Reading antibody changes against an MHC class I antigen from Bacteroidales

This site poses a mixed chemical problem. Two target loops put greasy side chains right beside an arginine, a pair of asparagines and accessible backbone, so a binder has to cover nonpolar surface while also finding partners for a charge and several polar groups. The target is a Bacteroidales protein annotated as an MHC class I antigen, possibly just one domain of it, and the binder is an antibody Fv.

Target sequence: MEPRYVIILDFCIGVLNIIRLTDEEVKESEQYNDFEEYLSTWENKYGFRLNNCQWMTTENLNVYWYENGQEVSREQF

Starting heavy and light chains: VH: EVQLVESGGGVVQPGGSLRLSCAASGFTVSSYDMHWVRQAPGKGLEWVSVIFDDKGGTYYADSVKGRFSISRDDSKNSLYLQMNSLRTEDTALYYCAKESILELSSGGKMQHGMDVWGQGTTVTVSS VL: QSVLTQPPSASGTPGQRVTISCSGSSSRAGRNAVNWYQQLPGTAPKLLIYSNNKRPSGVPDRFSGSKSGTSASLAISGLQSEDEADYYCAARENSLIWVFGGGTKLTVL

Backbone model:
């Protein structure tokens, strides 16, 4: 699975970061032992503390919005 | 009793150096983010610097970057601020402060701001 | 020059309800949770409100906070003479740094 998107849950301030990687960044990430090591180099750039975050990668970004148990559009949310 | 006591303030000429100390009691300094905040005479609060509880990462306000250095000594349960190349605009009352933590069941920490402050130590930079 | 804007002064009489505003406009700090600090004359700041509207132990419930969008407000009901102080809003710019508002001097007449 190609890490095209990184989703970072920042516990410090309750922020969701959604970051799309460039082709260059995807290739750069392969120089590290694991993807977490690569992400740790982004802390200053994006202003998060990785050891106080949860994160995932995905090839495709899909976001589902729910209100009162019903899916709504982002605009309706 | 949780307490912070600053010391090391004084009068120096521009270009001089000072080292501020902050002795903590009632908690372990390395378990919390620790801050320096200053207040120039008759002015508001200005955030200066932080040292993180984890790897000891440090960050600074733009106005002090390259001149000030925050550190801690875990064996003495103390926080320090080394101030070099001091300027007249660095004249202020300097506070150390502890940031509060709420540990989450998910393993993360929410940080709710500076809940314990010292009484401050005065730095005067004048010619 | 703070990205968090407060009125420089506010006033009220004992027993009155007063509010102090804090506006972040479009800044990152304005979008994040707001704290309020009270600084009594000649003393260190004290955390009064955190996470927009939560009170630390020992803070009377006549102090309350609210936030809508990038505008936050501190309300003091039942104003007392000992409430005369400087009040600062503060927020995270990101997970690395804090930003303080310029402060509001509250006078109790």
């Amino acid at each position: 699975m190609e890490p095209r998107y990184v989703i970072i849950l920042d516990f410090c301030i309750g922020v969701l970061n959604i970051i799309r990687l460039t082709d260059e960044e995807v290739k750069e990430s392969e120089q590290y032992n694991d993807f977490e090591e690569y992400l740790s180099t982004w802390e200053n750039k994006y202003g998060f503390r990785l050891n106080n975050c949860q994160w995932m990668t995905t090839e495709n970004l899909n976001v589902y919005w729910y209100e009162n148990g019903q899916e709504v559009s982002r605009e309706q949310f | 009793e949780v307490q912070l006591v600053e010391s090391g303030g004084g009068v120096v000429q521009p270009g001089g150096s000072l080292r501020l100390s902050c002795a903590a009691s009632g908690f372990t300094v390395s378990s919390y983010d620790m801050h320096w905040v200053r207040q120039a005479p008759g002015k508001g609060l200005e955030w200066v610097s932080v040292i993180f509880d984890d790897k000891g990462g440090t960050y600074y306000a733009d106005s002090v970057k390259g001149r000030f250095s925050i550190s801690r000594d875990d064996s003495k349960n103390s926080l320090y601020l080394q101030m070099n190349s001091l300027r007249t605009e660095d004249t202020a009352l300097y506070y150390c402060a502890k940031e509060s933590i709420l540990e989450l069941s998910s393993g993360g920490k929410m940080q709710h701001g500076m809940d314990v402050w010292g009484q401050g130590t005065t730095v005067t930079v004048s010619s | 020059q703070s990205v968090l804007t407060q009125p420089p002064s506010a006033s009220g009489t004992p027993g009155q309800r007063v509010t102090i505003s804090c506006s972040g406009s479009s800044s990152r700090a304005g979008r994040n949770a707001v704290n309020w600090y009270q600084q009594l004359p000649g003393t260190a700041p004290k955390l009064l409100i955190y996470s927009n509207n939560k009170r630390p132990s020992g803070v009377p419930d006549r102090f309350s906070g609210s936030k809508s969008g990038t505008s936050a407000s501190l309300a003091i009901s039942g104003l007392q003479s000992e409430d005369e102080a400087d009040y600062y809003c503060a927020a995270r710019e990101n997970s690395l740094i804090w930003v303080f508002g310029g402060g509001t001097k509250l006078t109790v007449l």

Numbering runs sequentially along each chain. All structures and outcomes here are computed, and none has been confirmed by experiment.

At the start, heavy D33, F52 and D53 surround target R49, and heavy D54 hydrogen bonds to target N51. Heavy CDR3 reaches target F11, C12 and N52, while light CDR3 meets target D10, C12, I13 and G47. Each mutant is built on the current lead and compared with it.

The first mutant is heavy Q111Y, and the predicted verdict is an improved binder. The glutamine only rests against target C12. The tyrosine keeps that contact and also packs against and hydrogen bonds to target R49. A ring with a polar tip plausibly suits a spot between a cysteine and an arginine. This becomes the current lead.

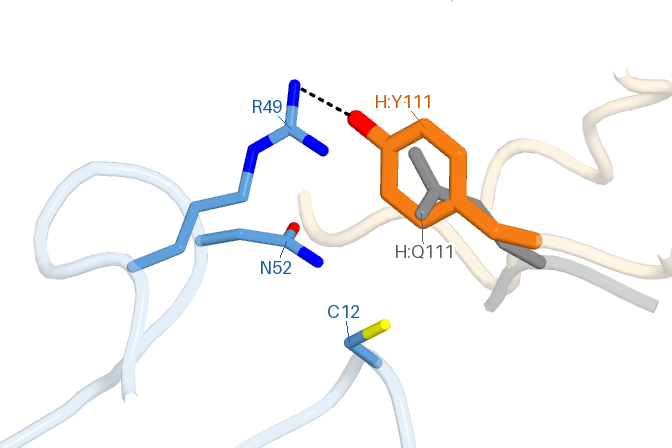
Heavy Q111Y beside target C12, R49 and N52, with the old side chain gray, the new one orange and target residues blue. Here and below, any dashes link polar atoms that lie close in one sampled model; the text counts only contacts that most of the models share.

Think of heavy M110R+H112I as a predicted upgrade to binding. Heavy M110 only grazes target F11, whereas the arginine hydrogen bonds to the F11 backbone and lies against target I13. Heavy Y111 also gains a backbone-to-backbone hydrogen bond with target C12. Heavy 112 has no lasting target contact either way, so the arginine is the likelier contributor, though it is not tested alone. Both changes carry forward.

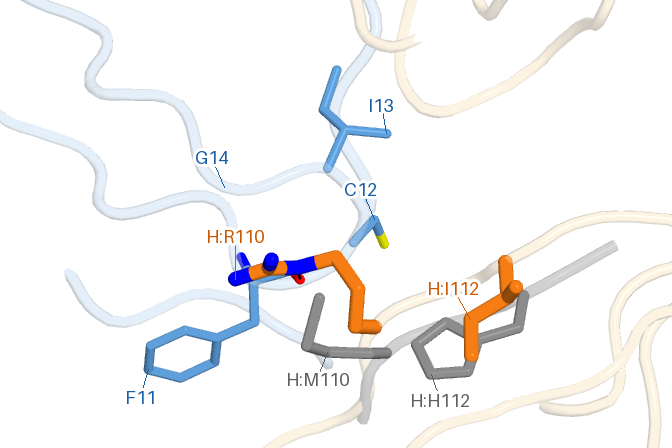
Heavy M110R+H112I with target F11, C12, I13 and G14.

Relative to the current lead, heavy D53Y+K109W is predicted to strongly disfavor complex formation. Heavy 53 trades its salt bridge to target R49 for a glancing touch. Heavy 109 goes from a backbone hydrogen bond with target N52 to packing on it and bonding to the target C12 backbone. Heavy R110 also loses its hold on target F11 and I13. The missing salt bridge is a suspect, but this pair cannot assign blame. Both are dropped.

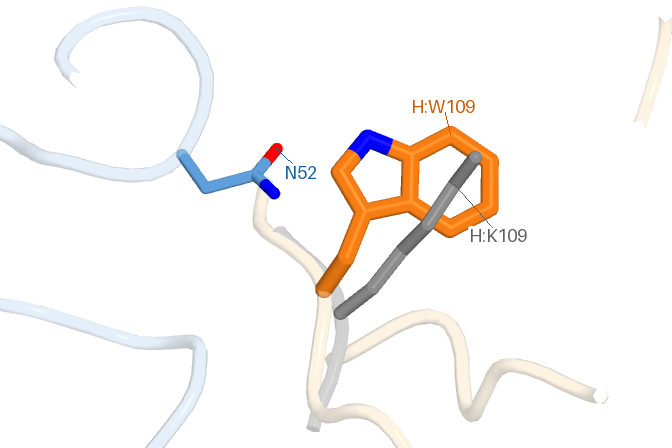
Heavy K109W, one change of the pair, next to target N52.

For heavy K109W alone, the computed verdict is a badly impaired binder. The tryptophan keeps the backbone hydrogen bond to target N52, packs on that residue and adds a backbone bond to target C12. Light S95 picks up target F48, while both it and heavy Y111 stop packing on target R49. These contacts do not readily explain so large a drop in this background. The lysine stays.

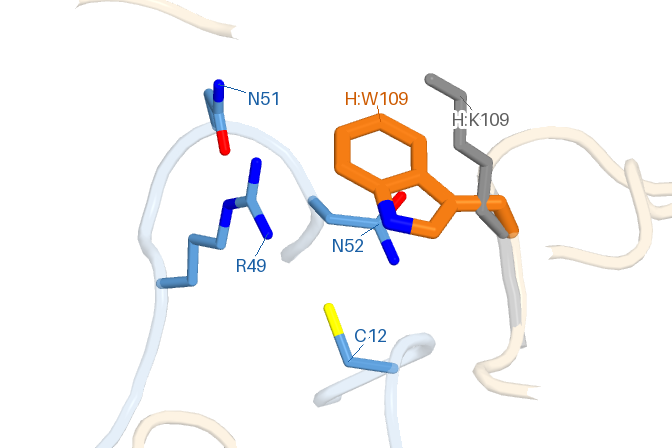
Heavy K109W with target C12, R49, N51 and N52.

Light N94P comes out as a predicted downgrade. Both residues sit against target G47. Nearby, light S95 shifts from target R49 toward I13, light L96 gains target F48, and heavy Y59 hydrogen bonds to target N44. The contacts offer no clear cause, although proline may constrain the loop awkwardly. The lead is unchanged.

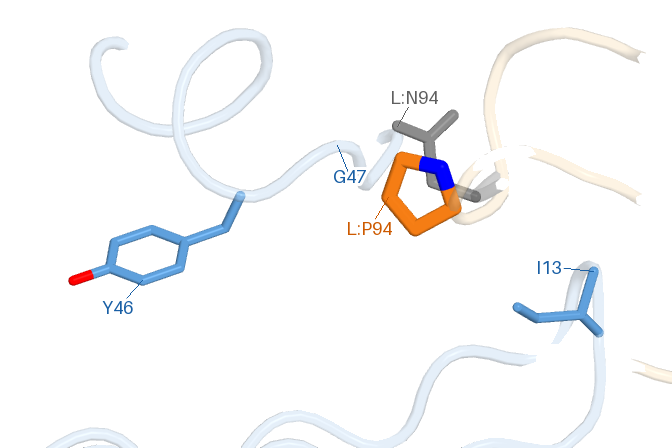
Light N94P near target I13, Y46 and G47.

Compared with the current lead, heavy Y111I appears in the model to work heavily against complex formation. The tyrosine touches and hydrogen bonds to both target C12 and R49, but with isoleucine no reliable binding arrangement emerges. Taken with the earlier glutamine, this suggests the position prefers a long side chain with a polar end to a short, branched one. The tyrosine is kept.

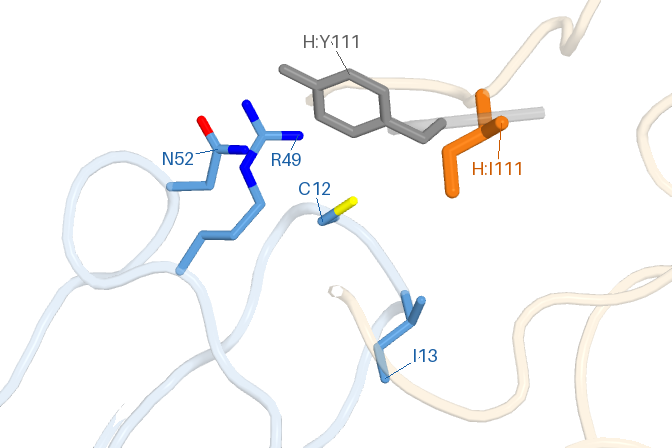
Heavy Y111I with target C12, I13, R49 and N52.

The predicted verdict on heavy G108N is an essentially equivalent binder. The glycine brushes target F11 and N52, and the asparagine settles against F11. There seems to be room for a side chain here, but this one brings no evident benefit and is not adopted.

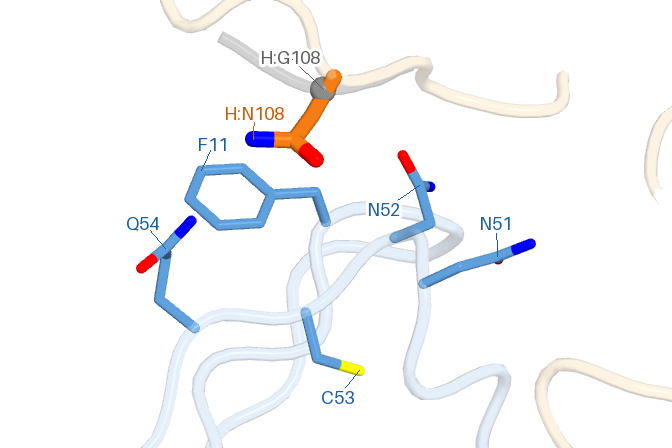
Heavy G108N with target F11, N51, N52, C53 and Q54.

Count heavy G107M as a downgrade to modelled binding. The glycine skims target F11, while the methionine reaches target Q54 and heavy Y59 loses contact with target N44. A greasy chain on a polar glutamine may be poor compensation for giving up glycine's flexibility. The lead stands.

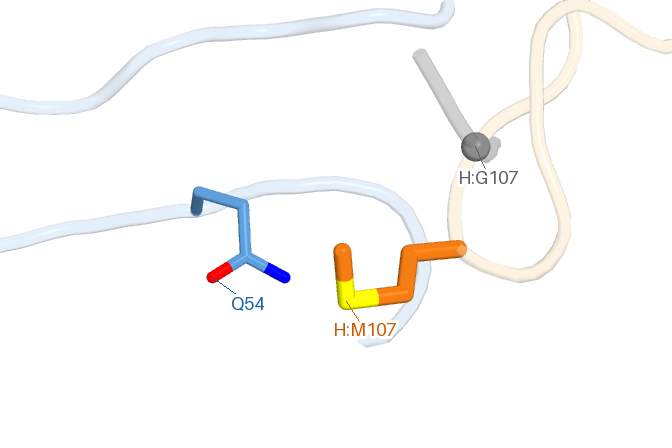
Heavy G107M beside target Q54.

Against the current lead, heavy F52E+S106I is predicted to make complex formation less favorable. The glutamate still packs on target R49 and adds a salt bridge, but heavy D53 loses its own. The isoleucine firms up the serine's faint contact with target F11. Possibly the new acid just displaces an existing partner of the arginine, though the two changes are not separated. Neither is kept.

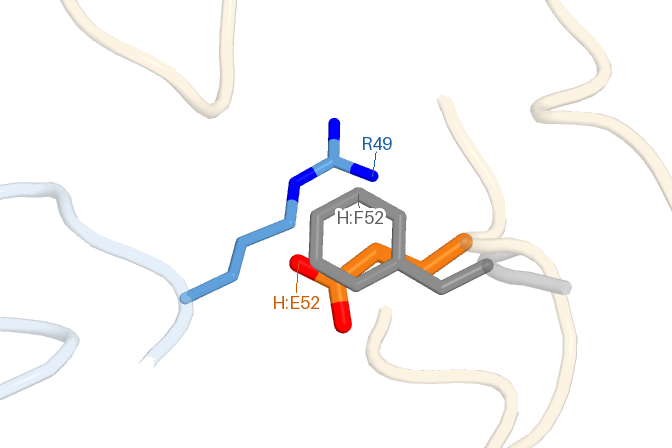
Heavy F52E, one change of the pair, against target R49.

For heavy R110P + light N94T, the model's verdict is a severely impaired binder. The proline packs on target F11 but loses the arginine's hydrogen bond to that backbone and its contact with target I13. Heavy L104 leaves F11, and the backbone bonds from heavy K109 to target N52 and heavy Y111 to target C12 disappear. Light 94 stays on target G47. A proline-distorted heavy CDR3 is the natural inference, without clearing the threonine. Both are discarded.

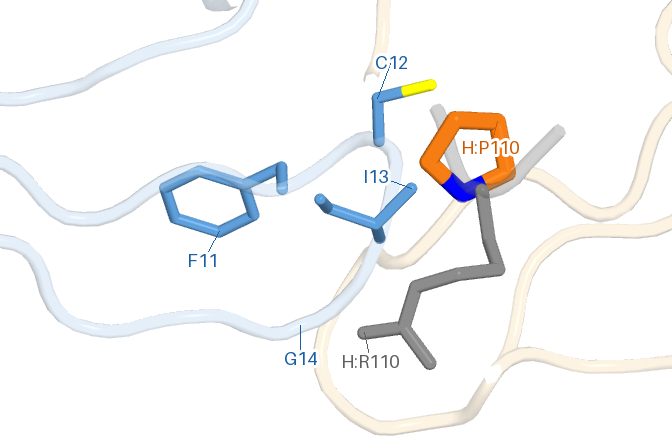
Heavy R110P, one change of the pair, with target F11, C12, I13 and G14.

Think of light W98V as an expected step up in binding. Neither residue makes steady contact with the target, so the effect is presumably indirect, perhaps letting the two CDR3 loops settle differently. Heavy K109 gains a backbone-to-backbone hydrogen bond with target C12, and light R92 now packs on C12 too. Heavy Y111 and light S95 let go of target R49, so those contacts are apparently dispensable. This is the new lead.

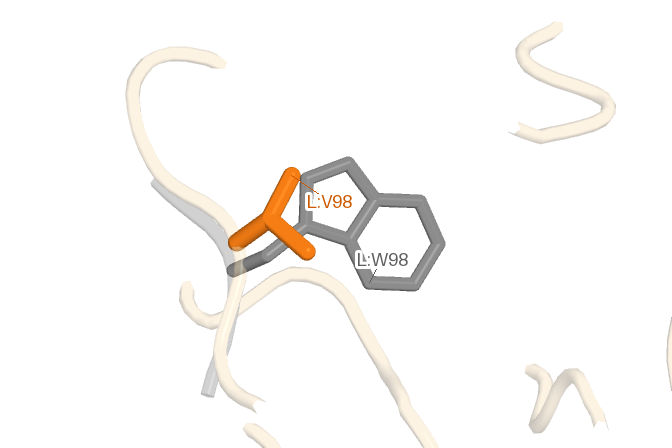
Light W98V, with no target residue close enough to be drawn.

Relative to that lead, heavy F52H seems to disfavor the modelled complex. Histidine still packs on target R49 and heavy Y111 regains its contacts there, but light R92 ends up near R49, positive against positive. That repulsion may contribute, and phenylalanine may simply offer arginine a better face than either polar replacement. The phenylalanine stays.

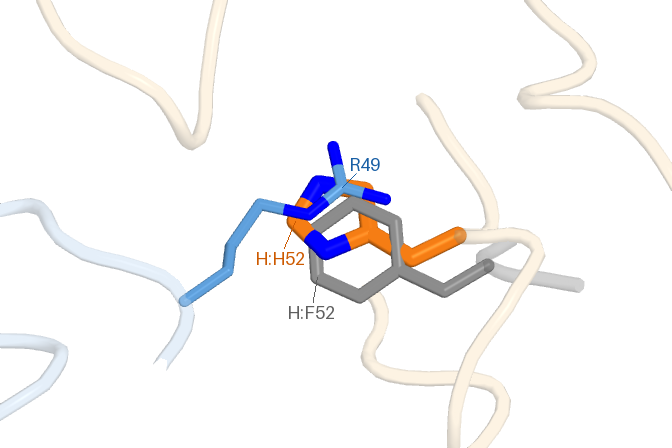
Heavy F52H against target R49.

The computed verdict on light R92T+L96A is a greatly impaired binder. In the lead, light R92 covers target C12 and I13, and light L96 covers target G47. With both shortened, the model finds no trustworthy placement. Lost packing is a reasonable guess, but either change could be responsible. The lead holds.

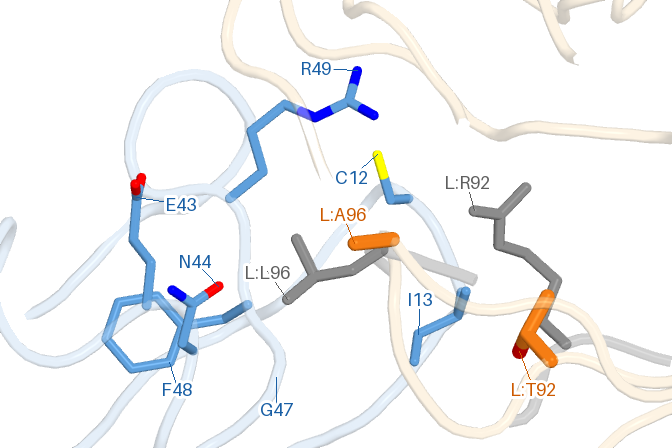
Light R92T+L96A with target C12, I13, G47, F48 and R49.

Heavy D33V+G108Y reads as a downgrade to predicted binding. The tyrosine spreads over target F11, N52, C53 and Q54, which the glycine at most brushes. The valine, however, gives up the aspartate's salt bridge to target R49, and heavy D53 loses its bridge too, with heavy Y59 hydrogen bonding there instead. The added packing probably cannot repay the lost charge pairing. Neither change carries forward.

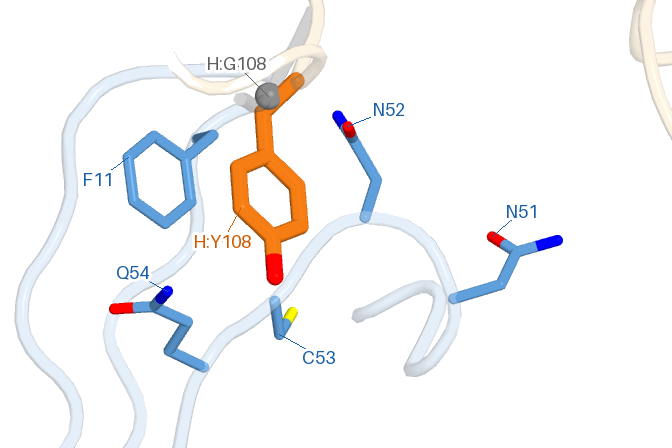
Heavy G108Y, one change of the pair, with target F11, N51, N52, C53 and Q54.

Next to the current lead, light R92Q+S95R is predicted to sharply disfavor complex formation. The glutamine keeps target I13 but loses C12. Light S95 hydrogen bonds to target D10 and, backbone to backbone, to target G47. Its replacement forfeits both bonds and parks a positive charge against target R49. That looks the likelier cause, although it is not isolated. Both are dropped.

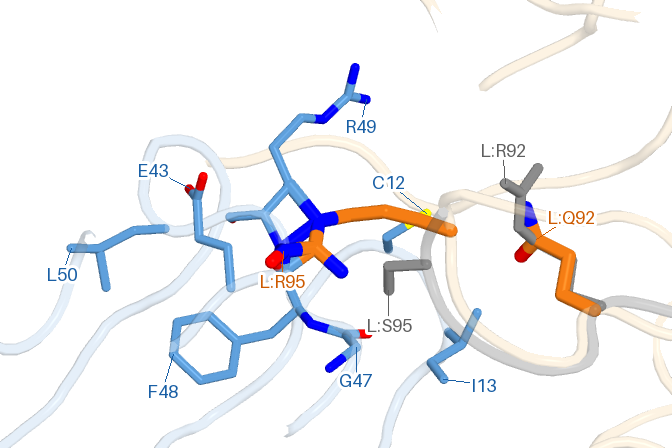
Light R92Q+S95R with target C12, I13, G47, F48 and R49.

For heavy K109W + light R92Y, the predicted verdict is an improved binder. The tryptophan gives up the lysine's backbone bond to target C12, keeps the one to target N52, and packs on target N51 and N52. The tyrosine retains target I13, loses C12 and removes a positive charge from near target R49. Heavy Y111 gains I13 and again hydrogen bonds to R49. Heavy K109W fared badly earlier, so its effect may depend on light R92Y, light W98V or both, or the tyrosine may be carrying the pair. Both changes are kept.

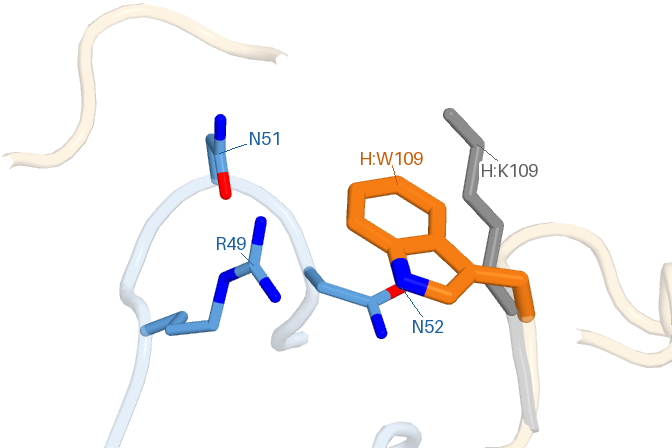
Heavy K109W, one change of the pair, with target R49, N51 and N52.

That mutant is the best overall, combining heavy K109W+M110R+Q111Y+H112I with light R92Y+W98V. Its predicted binding is far better than the start's, and its interface is modelled confidently.

Final heavy and light chains: VH: EVQLVESGGGVVQPGGSLRLSCAASGFTVSSYDMHWVRQAPGKGLEWVSVIFDDKGGTYYADSVKGRFSISRDDSKNSLYLQMNSLRTEDTALYYCAKESILELSSGGWRYIGMDVWGQGTTVTVSS VL: QSVLTQPPSASGTPGQRVTISCSGSSSRAGRNAVNWYQQLPGTAPKLLIYSNNKRPSGVPDRFSGSKSGTSASLAISGLQSEDEADYYCAAYENSLIVVFGGGTKLTVL

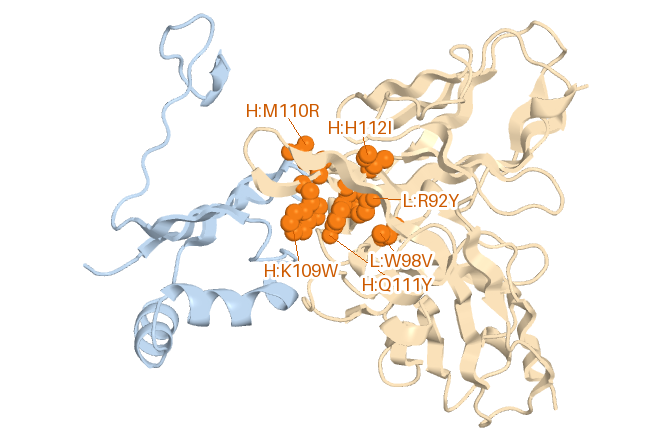
The whole final complex, with the target pale blue, the binder pale orange and side chains that differ from the start as orange spheres.

So what does this target want? The predictions favor surrounding target R49 with acids at heavy 33, 53 and 54, phenylalanine at heavy 52 and tyrosine at heavy 111. Along target F11 to I13, they favor leucine at heavy 104, a long hydrogen bond donor at heavy 110, backbone pairing from heavy 111 and a large side chain at light 92. Light 95 suits a small hydroxyl residue that bonds to target D10 and the G47 backbone, flanked by light N94 and L96. Tryptophan at heavy 109 can cover target N51 and N52, but is favored only in company with tyrosine at light 92 and the smaller valine at light 98.

The predictions argue against removing the acids around target R49, bringing positive charge near it, putting isoleucine at heavy 111, or placing proline at heavy 110 or light 94. Extra bulk at heavy 106 to 108 brings no predicted gain in any mutant tried, even when it touches more of the target.